# Mutating a minibinder against an Austropuccinia psidii protein

The target is a reverse transcriptase RNase H-like domain-containing protein from Austropuccinia psidii MF-1.

Target sequence, possibly a single domain: MPDLKIPFKLYIDASGDELGAALLQVQIINHEPVEGPICFISRKIKPTEARYGESHMECLCLVWALEKLNYFLEGCVYEVKTDCSAVK

Starting minibinder: PKIIYRMITRIIIHKGDGKMVIDIDIELDDKGRVKAKVEVKDDDGKTIYEDEIRMKAKKANLTREQQRNIVREFLREKVMPKILKFLKKLAKEN

The two are predicted to dock like this:
Amino acid sequence: MPDLKIPFKLYIDASGDELGAALLQVQIINHEPVEGPICFISRKIKPTEARYGESHMECLCLVWALEKLNYFLEGCVYEVKTDCSAVK
Amino acid sequence: PKIIYRMITRIIIHKGDGKMVIDIDIELDDKGRVKAKVEVKDDDGKTIYEDEIRMKAKKANLTREQQRNIVREFLREKVMPKILKFLKKLAKEN
Repeated sequence: MPDLKIPFKLYIDASGDELGAALLQVQIINHEPVEGPICFISRKIKPTEARYGESHMECLCLVWALEKLNYFLEGCVYEVKTDCSAVK
Repeated sequence: PKIIYRMITRIIIHKGDGKMVIDIDIELDDKGRVKAKVEVKDDDGKTIYEDEIRMKAKKANLTREQQRNIVREFLREKVMPKILKFLKKLAKEN
């Protein structure tokens, strides 16, 4: 079970025709910080989604990941790392 | 009105040495009113998006789990689509 006091790290990748996300949380094991995987998810994009540009595809991936992982991510802090050019 | 359930979510989106911070504060009161305050700040701390979204849920003797589910559904169905629309707009402007 994830520790809700420690921030989550969410890695997203919208590459090719797939969306991917990895949810991790930093945990203290034997007095050292270790990133522990919580969940990995992926899906293929739909034909209607293939019309999105690269920046929109990264936004689609972010929202999809948040919606899919919402059960784990209620009421806490998320750090998301992305290559999305929409983020300044 | 008495707040009976509150959910605060912060999303920090990193790109290179820049960042964007999305703050979402959702409150459910004892009259069944749900309110979200959304704020998006850029790397300089400037607010680049701000919104307040409201919904009325059926007032009842809600369990804690029912309150949580109302707020989670509100986030997914009413709040996140607006945030996504804003992010898509920024992507097009780049």

All structures and outcomes here are computed predictions, not measurements.

## Trial 1: H14L and G18D

His14, in the binder's first strand, forms a backbone hydrogen bond with target Val80. Gly18, in the second strand, has no steady contact. The double mutant is predicted to perform better than the starting design, and it becomes the working design.

Leu14 extends the backbone pairing to target Thr82 and lies against Glu79 and Lys81, while Asp18 meets target Lys88. Longer strand pairing and an acid beside a lysine could both help, but this trial cannot divide the credit.

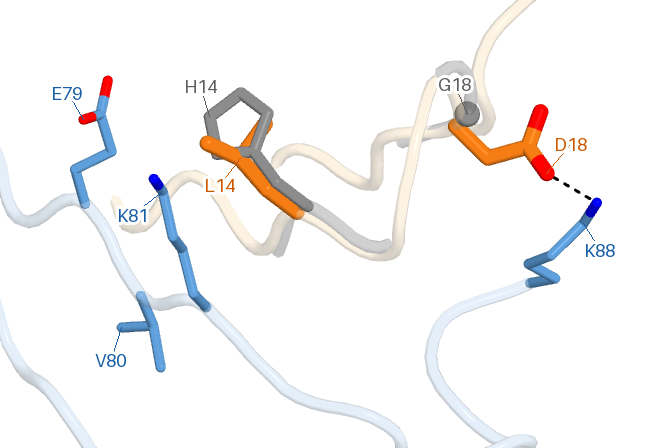
H14L and G18D near target Glu79, Val80, Lys81 and Lys88, with old side chains in gray, new ones in orange and target residues in blue. Throughout, dashed lines are the polar contacts of just the one model drawn; the text counts only contacts that most of the models share.

## Trial 2: R68E, R76Y and L84M

All three sit in the binder's helix. Arg68 forms a salt bridge with target Glu74, Arg76 touches Asn70, and Leu84 rests against Val63 and Leu66. The model says the combination likely diminishes binding by a wide margin.

The variant cannot be placed reliably on the target. Glu68 could repel Glu74, though either of the other mutations may contribute.

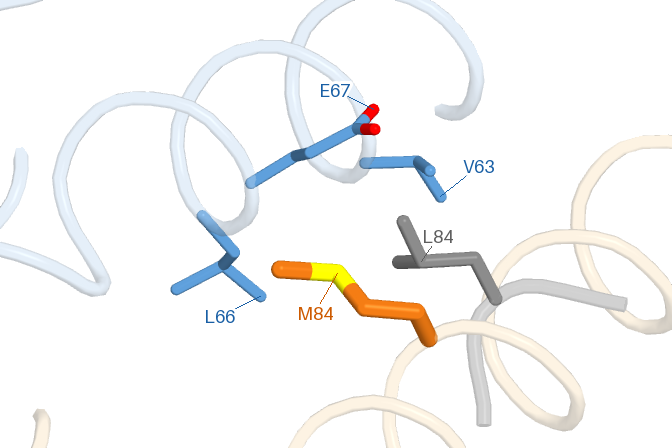
L84M beside target Val63, Leu66 and Glu67.

## Trial 3: R68L

Here binder Arg68, the salt-bridge partner of target Glu74, changes alone. Under R68L, predicted affinity drops sharply.

Again there is no trustworthy binding pose. Leucine cannot pair with a carboxylate, so the lost charge is a plausible cause, although arginine may also matter to the binder's own structure.

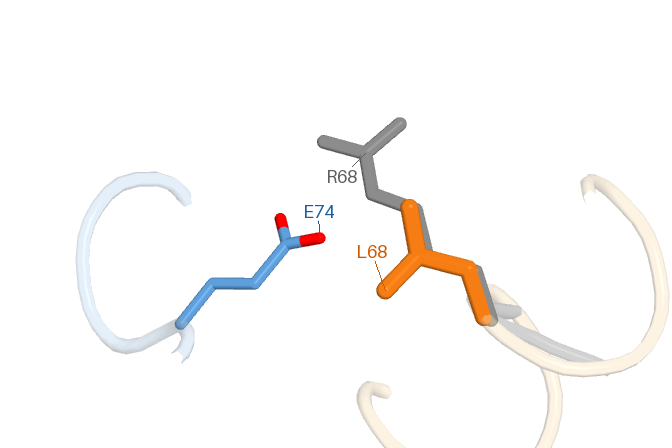
R68L overlaid on the working design's pose, with target Glu74.

## Trial 4: Y5A, T9K and R72H

In the first strand, Tyr5 has no steady target contact and Thr9 touches target Tyr78. In the helix, Arg72 lies against target Tyr71, hydrogen-bonds to its backbone and forms a salt bridge with Glu74. This variant is predicted to bind far more loosely.

Its position on the target is uncertain. Histidine is shorter than arginine and mostly neutral, so it probably cannot do the same jobs, but the strand mutations remain suspects too.

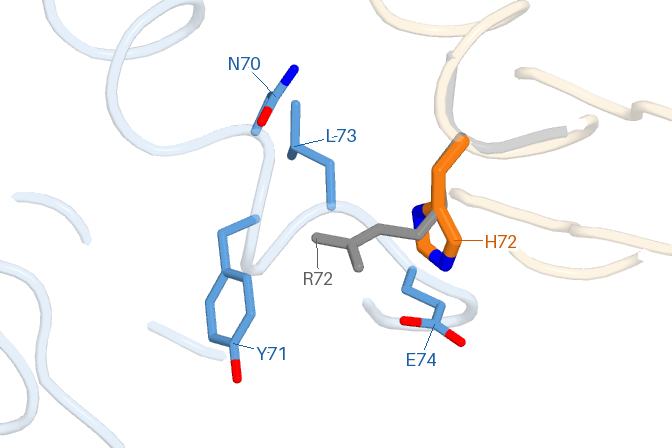
R72H overlaid on the working design's pose, near target Asn70, Tyr71, Leu73 and Glu74.

## Trial 5: L84W

Binder Leu84 sits against Val63 and Leu66, a hydrophobic patch on the target's helix. Once tryptophan is introduced, the design becomes a weaker binder in the prediction.

Trp84 keeps those neighbors and also reaches Glu67. Farther along, however, Arg68 loses its salt bridge, Arg72 its hydrogen bond to target Tyr71, and Leu75 its contact with target Leu73. The bulky ring may shift how the two helices meet.

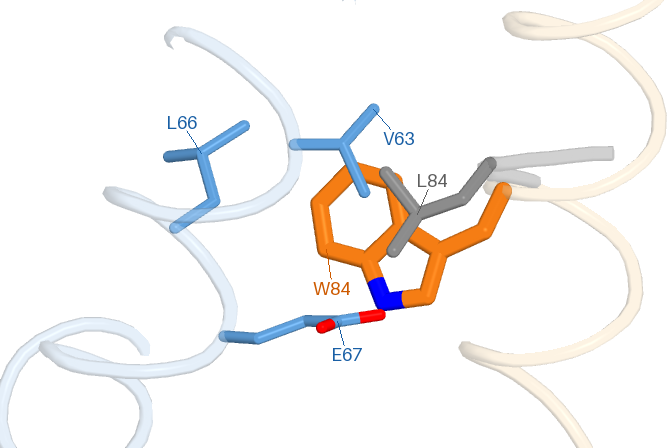
L84W against target Val63, Leu66 and Glu67.

## Trial 6: N94R

Asn94, the binder's last residue, touches target Ser85. The N94R variant is predicted to perform on par with the working design, and it is not kept.

Arg94 touches the same serine and finds no new partner. A chain end probably has room for either polar side chain.

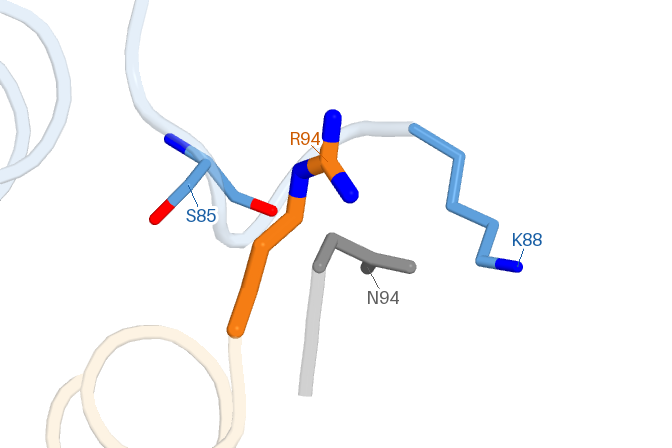
N94R near target Ser85 and Lys88.

## Trial 7: M20R, L90N and A91L

Met20, in the second strand, contacts target Val87. Late in the helix, Leu90 meets target Ala86 and Ala91 meets Cys59. According to the model, these mutations likely weaken binding severely.

No dependable pose emerges. Two hydrophobic side chains turn polar and a small one grows, and any of these changes could disturb this nonpolar part of the interface.

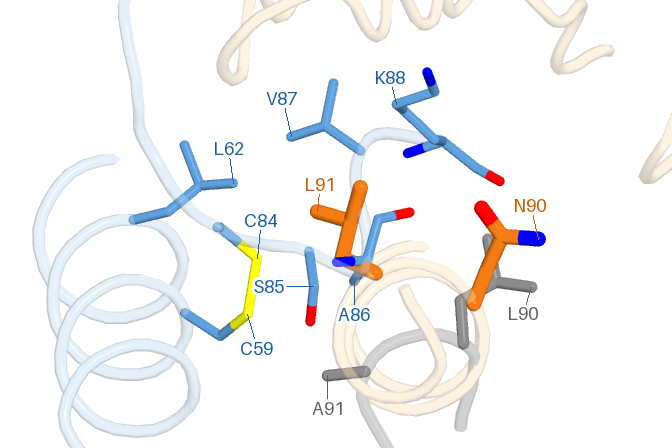
A91L and L90N overlaid on the working design's pose, near target Cys59, Leu62, Ala86 and Val87.

## Trial 8: L75N

Leu75, in the binder's helix, touches target Leu73. With L75N, predicted affinity goes up substantially, and the variant becomes the working design.

Asn75 hydrogen-bonds to target Asn70 and Glu74. Its amide can both donate and accept hydrogen bonds, which likely suits the polar end of the target's helix better than leucine does. The Arg68 salt bridge disappears despite the gain, so that bridge alone may not explain trial 3.

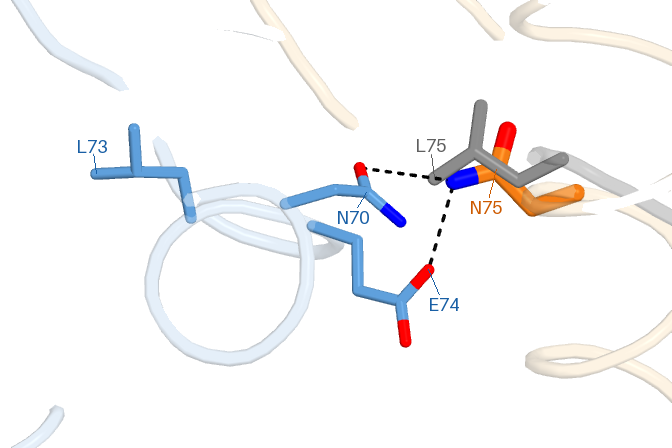
L75N beside target Asn70, Leu73 and Glu74.

## Trial 9: M7N, I12H and G16R

In the first strand, Met7 touches target Glu74 and Gly75, while Ile12 pairs its backbone with Tyr78 and Val80 and contacts Glu79. Gly16, in the following loop, has no steady partner. The variant is expected to bind much more loosely.

His12 keeps the same contacts, Asn7 hydrogen-bonds to the Gly75 backbone, and Arg16 grazes Asp83. Binder Arg72 loses its hydrogen bond to target Tyr71, but the contacts hardly explain so large a drop. Replacing glycine may strain the turn.

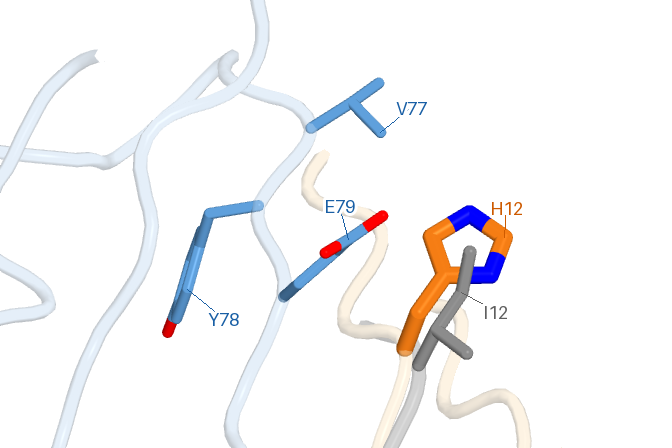
I12H near target Val77, Tyr78 and Glu79.

## Trial 10: I12Y and M80S

Binder Ile12 pairs with target Tyr78 and Val80 and touches Glu79. Met80, in the binder's helix, only brushes Leu66 and Asn70. With both mutations, the modelled binder is neither tighter nor weaker, so the working design stays.

Tyr12 preserves the pairing and adds target Val77, while Ser80 just reaches Asn70. Position 12 seems to work mainly through its backbone, though a gain and a loss could be cancelling.

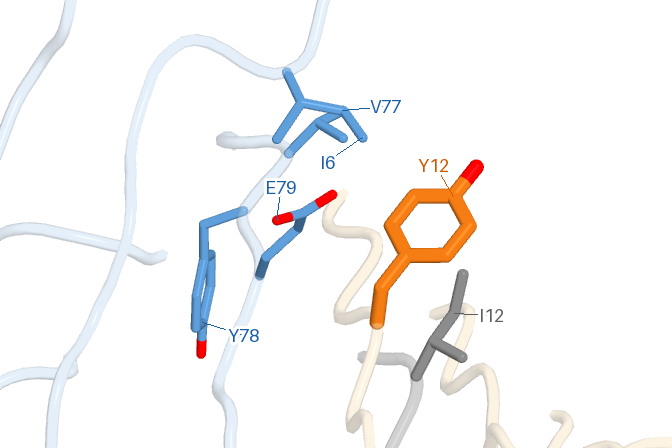
I12Y near target Val77, Tyr78 and Glu79.

## Trial 11: R10K, D17V and R76K

Binder Arg10 pairs its backbone with target Cys76 and Tyr78 and lies against Val77. Asp17, in the loop, has no steady contact, and Arg76 in the helix grazes Asn70. Predicted performance is about level with the working design, and the mutations are dropped.

The contacts are unchanged. Both lysines retain a long, positive side chain, and Val17 stays clear of the target, which probably explains the tolerance.

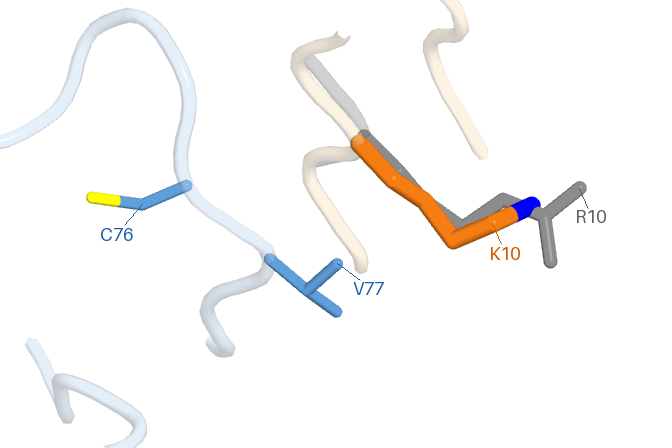
R10K beside target Cys76 and Val77.

## Trial 12: K19S, E65S and K88R

Lys19 in the second strand and Glu65 in the helix have no steady target contacts. The binder's Lys88, also helical, touches target Val63. From what the model says, this set likely enhances binding, and it becomes the working design.

Arg88 still touches Val63, Ser19 brushes target Val87 and Lys88, and Ser65 makes no steady contact. Binder Lys15 regains a contact with target Cys84 that it lost in trial 8. Removing a positive charge near the target's Lys88 may help, but no mutation is isolated.

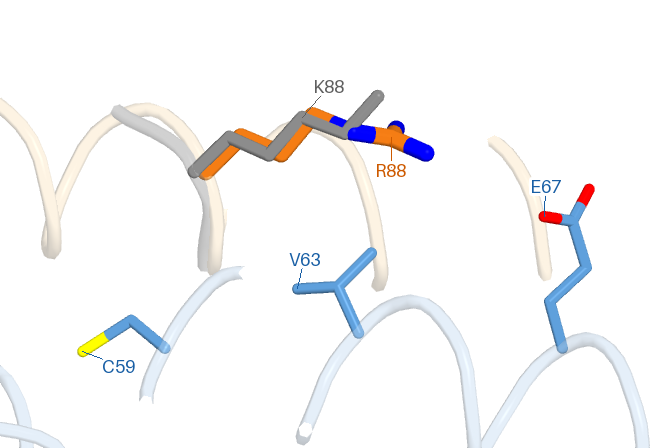
K88R near target Cys59, Val63 and Glu67.

## Trial 13: M7F and L14K

Binder Met7 contacts target Glu74 and Gly75. Leu14 pairs with Val80 and Thr82 and rests against Lys81. Under these mutations, computed affinity holds steady, and neither is kept.

Phe7 has the same neighbors. Lys14 keeps the pairing and forms a salt bridge with target Glu79, but the Lys81 contact goes, as does the hydrogen bond from binder Asn75 to target Asn70. These gains and losses may offset each other.

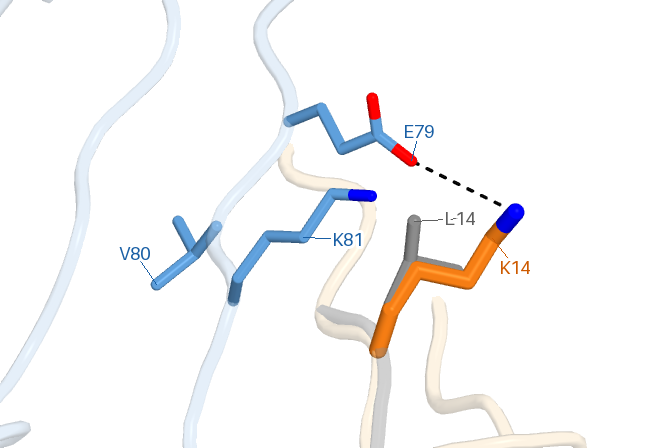
L14K near target Glu79, Val80 and Lys81.

## Trial 14: M7L and L14P

The same binder positions change: Met7, beside target Glu74 and Gly75, and Leu14, paired with Val80 and Thr82. This variant is predicted to bind far more loosely.

Leu7 retains only Gly75. Pro14 touches Glu79 but loses the backbone pairing, and neighboring Lys15 lets go of target Asp83, Cys84 and Val87. Proline lacks the backbone NH needed for pairing, making it the likelier cause, although M7L is not tested alone.

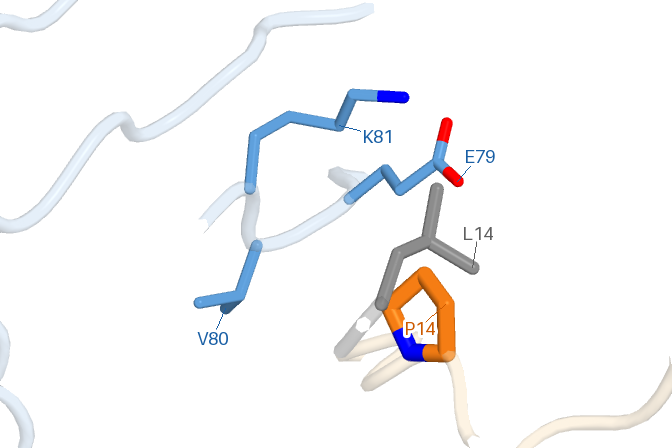
L14P near target Glu79, Val80 and Lys81.

## Trial 15: I8Q, R10F and D18E

Binder Ile8 grazes target Gly75 and Cys76, Arg10 pairs with Cys76 and Tyr78 and touches Val77, and Asp18 meets target Lys88. Once all three are mutated, the design is expected to be a much weaker binder.

Each new residue keeps its predecessor's contacts. Elsewhere, Ile12 loses target Glu79, Ile13 loses Val80 and Lys15 loses Cys84. The strand may sit less snugly, but the contacts do not reveal which mutation is responsible.

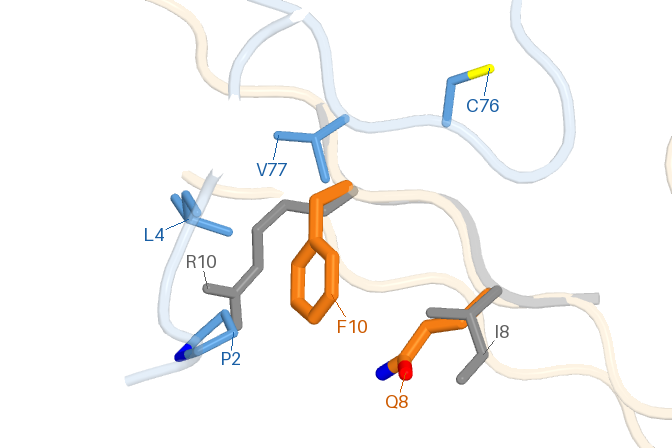
R10F and I8Q near target Pro2, Leu4, Cys76 and Val77.

## Trial 16: D18E and N75F

Binder Asp18 touches target Lys88, and Asn75 hydrogen-bonds to Asn70 and Glu74. The double mutant is predicted to perform far worse than the working design.

Glu18 keeps its contact. Phe75 lies against target Leu73 and Glu74 without the hydrogen bonds, and Arg72 loses its bond to target Tyr71. This fits the preference for a polar residue inferred in trial 8. However, D18E also appeared in trial 15 and may share the blame.

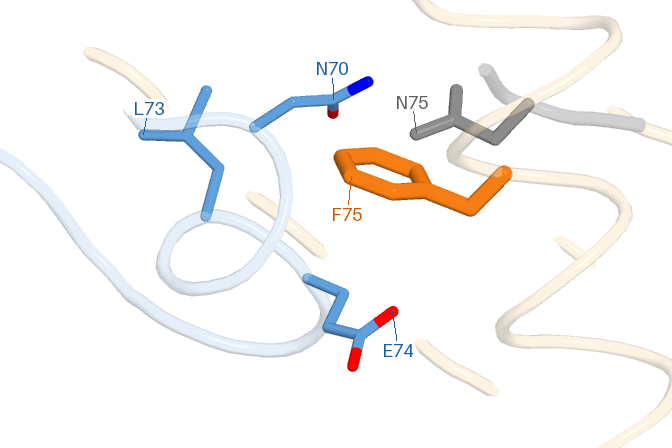
N75F beside target Asn70, Leu73 and Glu74.

## Trial 17: L14H

Binder Leu14, paired with target Val80 and Thr82 and touching Lys81, reverts to histidine. The model suggests this likely diminishes binding.

His14 keeps those interactions and adds Glu79, but Lys15 loses target Asp83, Cys84 and Val87, as it did with Pro14. Position 14 may help seat its neighbor. This single reversion also suggests that H14L contributed to the gain in trial 1.

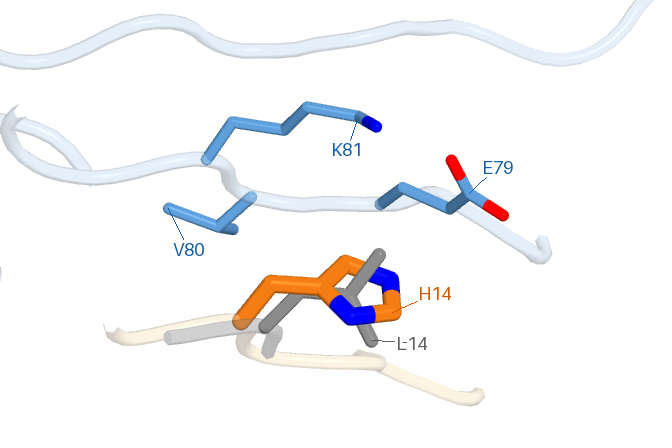
L14H near target Glu79, Val80 and Lys81.

## The final design

The best design is the one from trial 12, carrying H14L, G18D, K19S, E65S, L75N and K88R. Its interface is confidently modelled, and it is predicted to bind far better than the starting design.

Final sequence: PKIIYRMITRIIILKGDDSMVIDIDIELDDKGRVKAKVEVKDDDGKTIYEDEIRMKAKKANLTRSQQRNIVREFNREKVMPKILKFLRKLAKEN

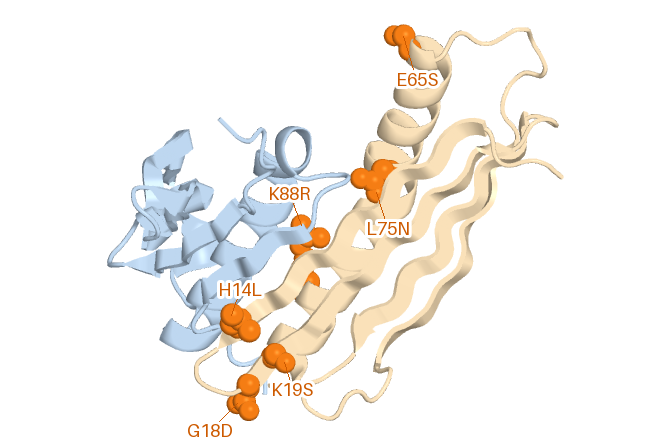
The final complex, with the target in pale blue, the binder in pale orange and side chains that differ from the start as orange spheres.

## What this target wants

The predictions favor a binder strand that pairs with target Cys76, Tyr78, Val80 and Thr82 through the backbones of positions 10, 12 and 14. Side chains there have some latitude: Lys10, Tyr12 and Lys14 each appear in variants that hold level. At position 14, leucine is favored over histidine, perhaps because it keeps Lys15 against the target's loop, and proline is best avoided.

Around target Asn70, Tyr71 and Glu74, the predictions favor polar partners. Asn75 is the clearest single gain, and Arg72 supplies a hydrogen bond and a salt bridge. Arg68 is worth keeping, though its role is unclear.

The nonpolar surface formed by target Cys59, Leu62, Val63, Leu66, Ala86 and Val87 is met by binder Ile13, Met20, Leu84, Leu90 and Ala91. The predictions favor leucine over tryptophan at 84 and, less certainly, keeping 20 and 90 hydrophobic and 91 small. Gly16 and Asp18 are also safer left alone, although the evidence for both comes only from combined mutations.